Designing a nanobody against ribosomal protein eL18

The target is archaeal eL18, a protein of the large ribosomal subunit.

Target sequence: MKRTGPTNPELQGLITELRKRGIAHDAALWKRIALDLERPTRQRRVVNLSRISRYSQENDVVVIPGKVLGAGSLSHKLTISAYQFSNGAKEKIEQAGGKVVPLLDLSKDAPKGKTIRIIG

The binder is a nanobody with this starting sequence: QVQLVESGGGSVQAGGSLRLSCAASGNTFSIKMMGWFRQAPGKEREGVAALITSDGTTYYADSVKGRFTVSLDNAKNTVYLQMNSLKPEDTALYYCAADPVPIMDWRENPNAFRYWGQGTQVTVSA

The site on the target combines a strand around Ile116, Arg117 and Ile118, a helix bearing Leu29, Trp30 and Arg32, and another helical stretch bearing Tyr55. The nanobody meets it mainly through its CDR2 and CDR3 loops. Numbering runs sequentially along each chain and follows no antibody scheme.

All structures and binding effects here are computed, and only experiments could confirm them. Each trial makes one or more replacements in the template, the best design so far, and is compared with it.

What does P100I, in CDR3, do to the starting design?

Result: It ranks lower, and proline stays. The binder's Pro100 rests against the target's Tyr55, whereas the variant cannot be placed on the target with confidence. Isoleucine is also hydrophobic, but its branched bulk may fit poorly here.

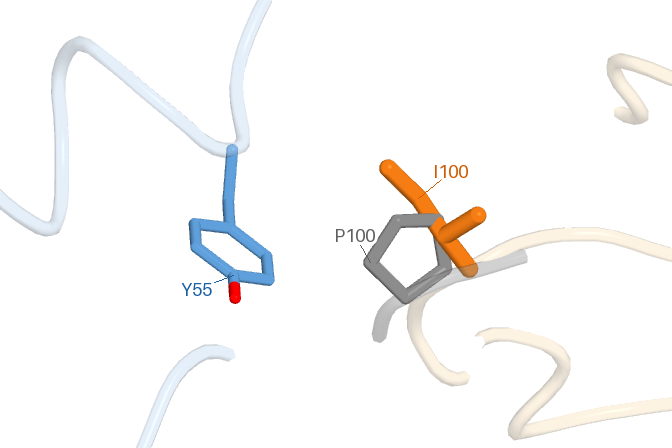
P100I is shown beside the target's Tyr55, with the old side chain gray, the new one orange and target residues blue. Dashes in these pictures mark polar contacts in a single prediction; the text follows the consensus of the predictions, so the two can differ.

How does D105I, further along CDR3, fare?

Result: It scores far below the template and is dropped. The binder's Asp105 only grazes the target's Ile116, and the variant has no reliable pose, so contacts do not explain the loss. The position may need a polar side chain.

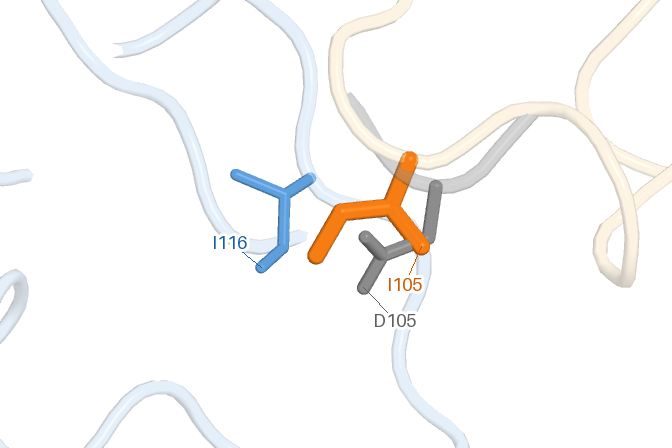
D105I is laid onto the template's pose near the target's Ile116.

What happens with V101T, also in CDR3?

Result: It ranks higher and becomes the template. The binder's Val101 lies against the target's Tyr55 and Arg117. Threonine, nearly the same shape, keeps both contacts and adds a hydrogen bond to Arg117. The likely benefit is a polar partner for the arginine at no cost in packing.

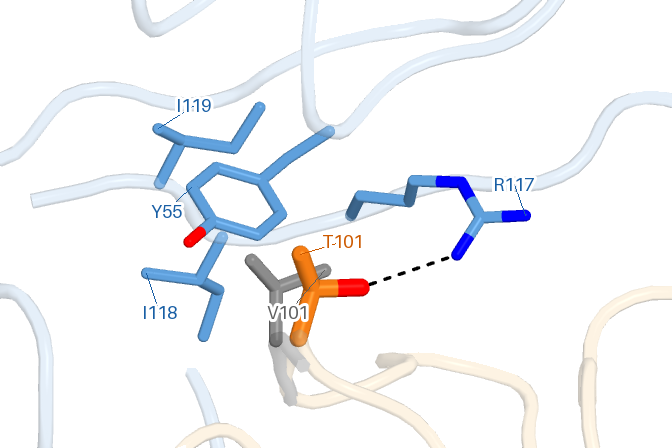
V101T is shown with the target's Tyr55, Arg117, Ile118 and Ile119.

What about I52V+R114P, which alters both CDR2 and CDR3?

Result: The pair is predicted to diminish binding sharply and is set aside. In the template, Ile52 leans on the target's Arg32, while Arg114 just brushes the target's Arg54. No dependable complex emerges for the variant. Valine may fall short of Arg32, or proline may distort the loop, but this trial cannot separate the two.

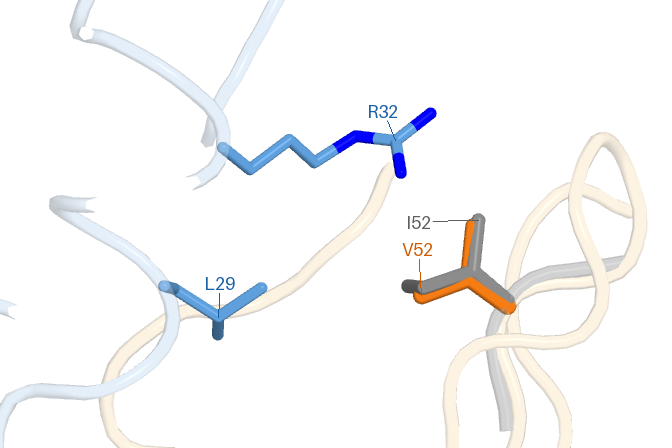
I52V is overlaid on the template's pose beside the target's Leu29 and Arg32.

Does lengthening a CDR3 amide with N109Q matter?

Result: The variant ranks far lower, so asparagine stays. The binder's Asn109 hydrogen-bonds to the target's Thr115, and with glutamine the binding arrangement is uncertain. Since both carry the same amide, the loss suggests that reach and geometry matter here.

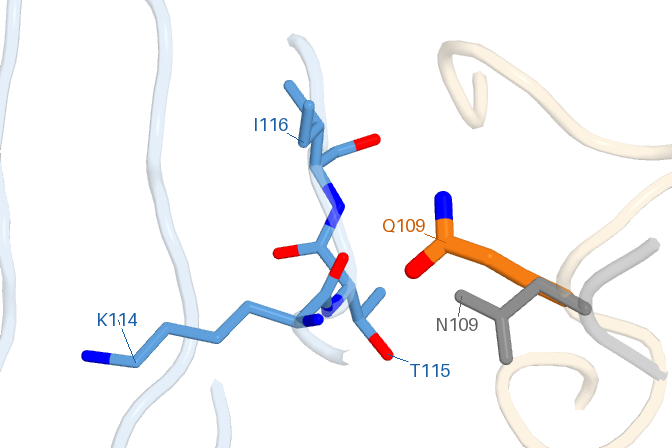
N109Q is placed on the template's pose by the target's Lys114, Thr115 and Ile116.

What comes of putting an aromatic ring into CDR3 with I103Y?

Result: It scores far below the template and is discarded. The binder's Ile103 sits against the target's Thr115 and Arg117. The variant finds no convincing pose, perhaps because the larger ring crowds the loop where it meets the target's strand.

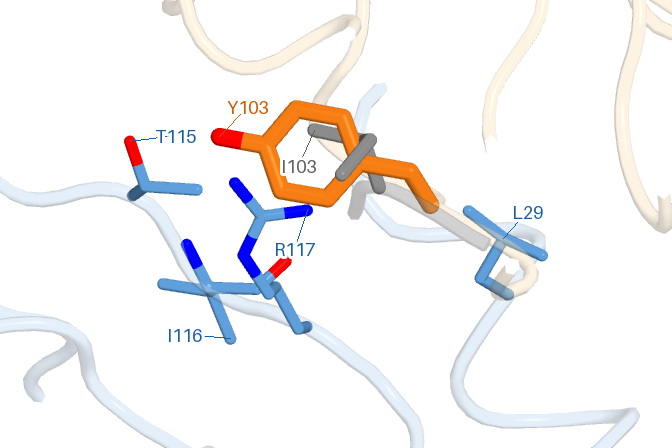
I103Y is laid onto the template's pose with the target's Leu29, Thr115, Ile116 and Arg117.

How do T101V+N109Q behave together?

Result: They rank far lower, and the template stands. The replacements affect the binder's hydrogen-bond partners for the target's Arg117 and Thr115, and the new complex is too uncertain to interpret. N109Q alone already causes a large drop, and returning to Val101 does not rescue it.

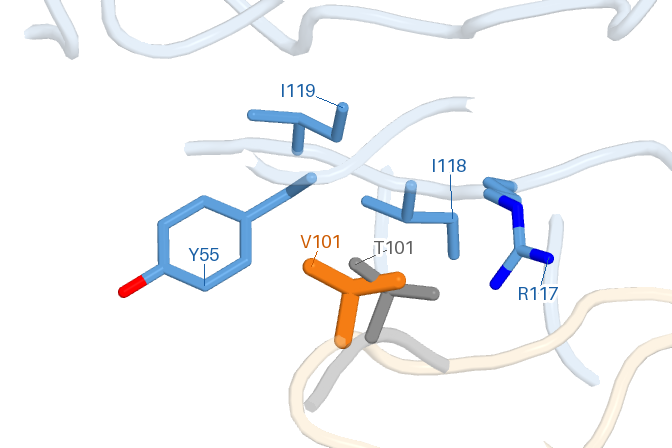
T101V is overlaid on the template's pose near the target's Tyr55, Arg117, Ile118 and Ile119.

What does Y59W do in CDR2?

Result: It is predicted to boost binding and joins V101T in the template. The binder's Tyr59 contacts the target's Ala28 and Leu29. Tryptophan keeps the Leu29 contact and hydrogen-bonds to the backbone of the target's His25.

Elsewhere, the binder's Ile52 reaches the target's Leu29, and its Arg114 bonds to the backbone of the target's Arg54, while its Ile103 eases away from the target's Arg117. The gain may therefore reflect a resettling of the interface as much as the larger ring itself.

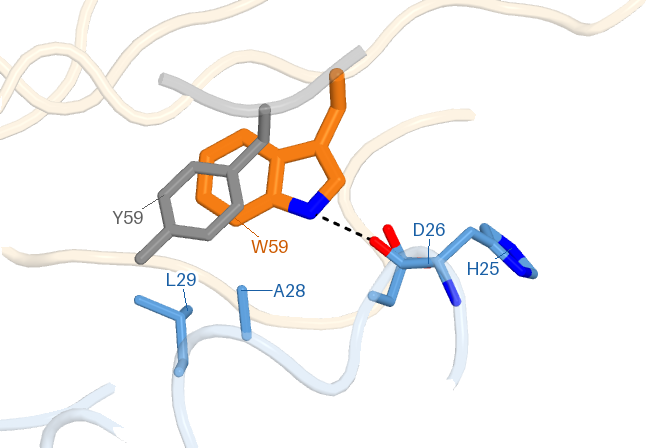
Y59W is shown with the target's His25, Asp26, Ala28 and Leu29.

Back in CDR3, where does D99E+I103T land?

Result: It scores far below the template, and neither replacement is kept. The binder's Asp99 forms a salt bridge with the target's Arg117, while its Ile103 now only skims the target's strand and Leu29. The variant has no trustworthy pose. Glutamate keeps the charge but may misplace it, and threonine gives up hydrophobic surface, so either could be responsible.

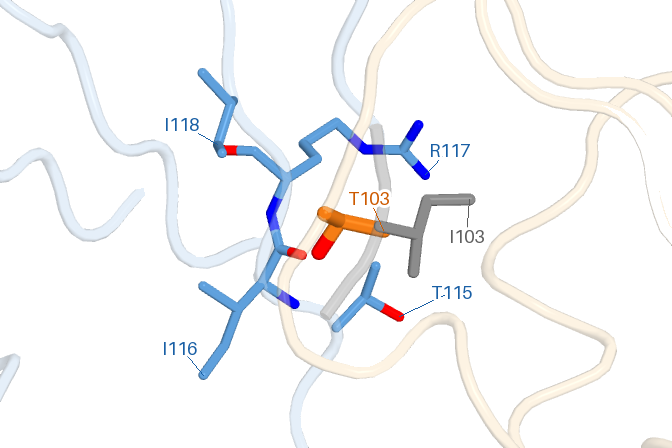
I103T is placed on the template's pose along the target's Thr115 to Ile118.

What if two CDR3 side chains grow, as in T101Q+A112L?

Result: The design ranks far lower and is dropped. The binder's Thr101 fits against the target's Tyr55 and Arg117, hydrogen-bonding to the latter. Its Ala112 touches the target's Thr115 and bonds to Arg117 through its own backbone. The variant cannot be positioned reliably, possibly because one or both larger side chains crowd this region.

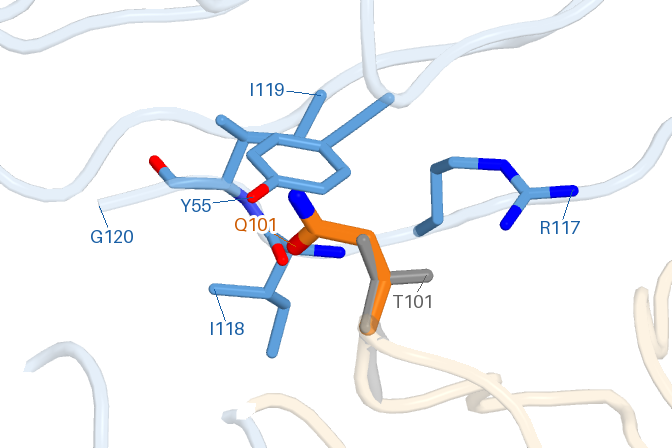
T101Q is laid onto the template's pose with the target's Tyr55 and Arg117 to Gly120.

And D55K+A112Q, spanning CDR2 and CDR3?

Result: This pair is predicted to diminish binding greatly, leaving the template unchanged. The binder's Asp55 lies at the edge of contact with the target's Arg32, where lysine would bring a like charge. Glutamine may also be too large for Ala112's place beside the target's Thr115. With no credible pose and no separate tests, both explanations remain inferences.

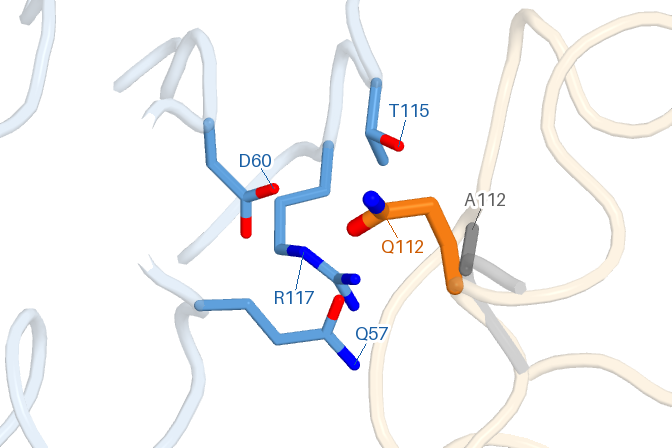
A112Q is overlaid on the template's pose near the target's Gln57, Asp60, Thr115 and Arg117.

What follows from M104I, which trades one hydrophobic CDR3 residue for another?

Result: It scores far below the template, so methionine stays. The binder's Met104 nestles among the target's Leu29, Trp30, Ile116 and Ile118, with a backbone-to-backbone hydrogen bond to Ile116. Isoleucine keeps all of these and also meets the target's Asp26, but the binder's Asn109 loses its bond to the target's Thr115.

These contacts alone hardly explain so large a drop. Flexible, unbranched methionine may simply fit this hydrophobic patch more comfortably.

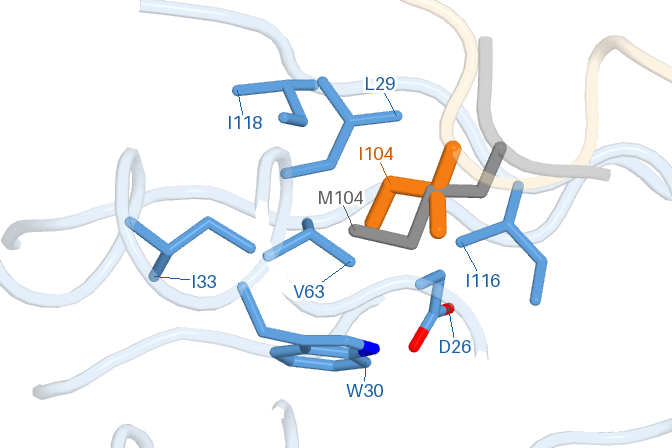
M104I is shown among target residues including Asp26, Leu29, Trp30, Ile116 and Ile118.

How does P102L+D105N, in the same stretch of CDR3, compare?

Result: It scores above the template, and both replacements are carried forward. The binder's Leu102 retains proline's contacts with the target's Leu29 and Ile118, including the backbone bond to Ile118, and also reaches the target's Arg32. The binder's Asp105 sits near the target's like-charged Asp26. Neutral Asn105 removes that pairing, hydrogen-bonds to the target's backbone at Lys114 and Ile116, and lies against Thr115 and Ile116.

In CDR2, Ile52 shifts from the target's Leu29 to its Arg32, and Ser54 gains a hydrogen bond to that arginine. The binder's Lys32, in CDR1, moves near the target's like-charged Arg51. Fuller packing and a better polar match plausibly outweigh this, though neither replacement can be credited alone.

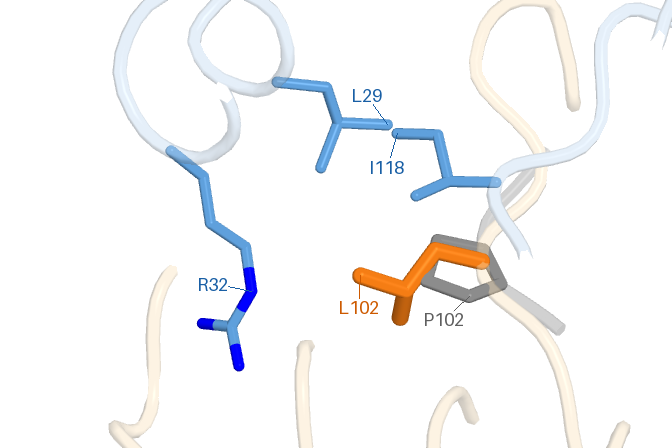
P102L is shown with the target's Leu29, Arg32 and Ile118.

What happens if W59Y now restores the CDR2 tyrosine?

Result: It ranks about level, and the template keeps tryptophan. Either ring rests on the target's Ala28 and Leu29, although with tyrosine the binder's Leu102 loses its packing against the target's Leu29 and Arg32. Trp59 no longer bonds to the target's His25 in this template, which suggests that its earlier advantage depends on context.

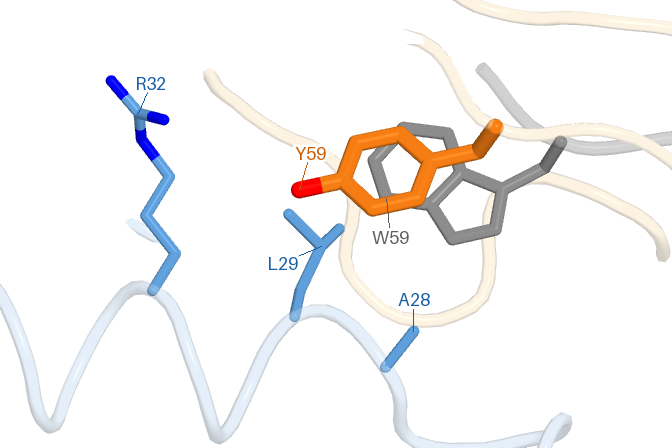
W59Y is shown beside the target's Ala28, Leu29 and Arg32.

What does P100S do in CDR3?

Result: It scores about the same, and proline is retained. Serine also touches the target's Tyr55, and the binder's Asn109 loses its bond to the target's Thr115 without evident cost. Set beside P100I, this suggests that compactness matters more here than proline's rigidity.

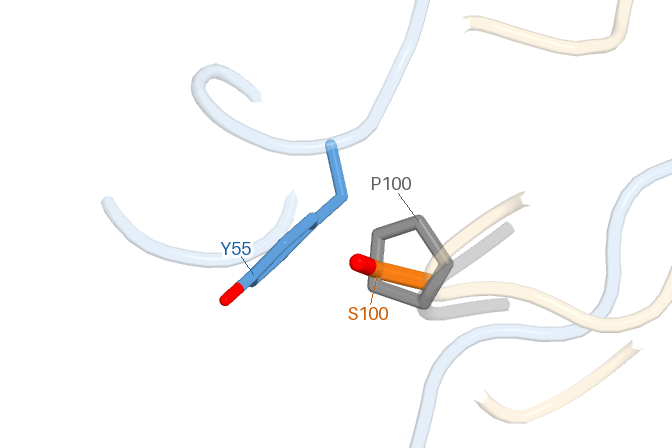
P100S is shown against the target's Tyr55.

The best design overall carries Y59W+V101T+P102L+D105N. It ranks far higher than the starting nanobody, and its interface is predicted with confidence.

Final sequence: QVQLVESGGGSVQAGGSLRLSCAASGNTFSIKMMGWFRQAPGKEREGVAALITSDGTTWYADSVKGRFTVSLDNAKNTVYLQMNSLKPEDTALYYCAADPTLIMNWRENPNAFRYWGQGTQVTVSA

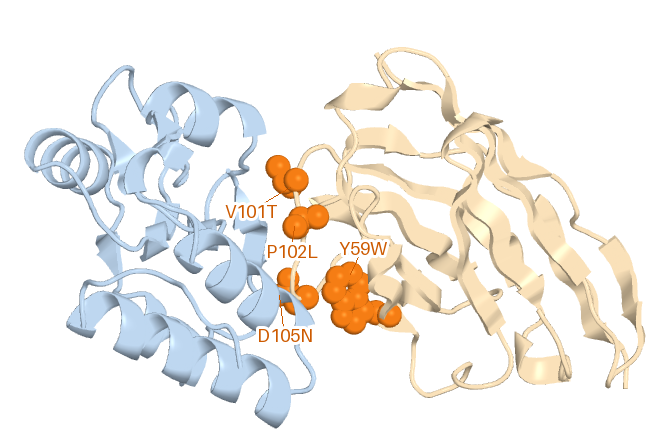
The final complex shows the target in pale blue and the binder in pale orange, with side chains that differ from the start as orange spheres.

So what does this target want from a binder? The predictions favor a CDR3 that runs along the target's strand, with binder positions 102 and 104 making backbone hydrogen bonds to Ile118 and Ile116. They favor methionine at 104 for the hydrophobic patch, and Leu102 together with neutral, polar Asn105. Around the target's Arg117, Tyr55 and Thr115, the preferred binder offers acidic Asp99, a compact residue at 100, hydroxyl-bearing Thr101, the short amide of Asn109 and small Ala112. In CDR2, it places an aromatic ring at 59 over the target's Leu29, and uses Ile52, Ser54 and Asp55 to meet the target's Arg32.

The predictions disfavor isoleucine at binder positions 100, 104 and 105, tyrosine at 103 and glutamine at 109. Bulk at 112 and positive charge at 55 are also suspect, though tested only in pairs. Above all, they favor matching side-chain length and shape as well as chemistry, since even a conservative replacement can rank far lower.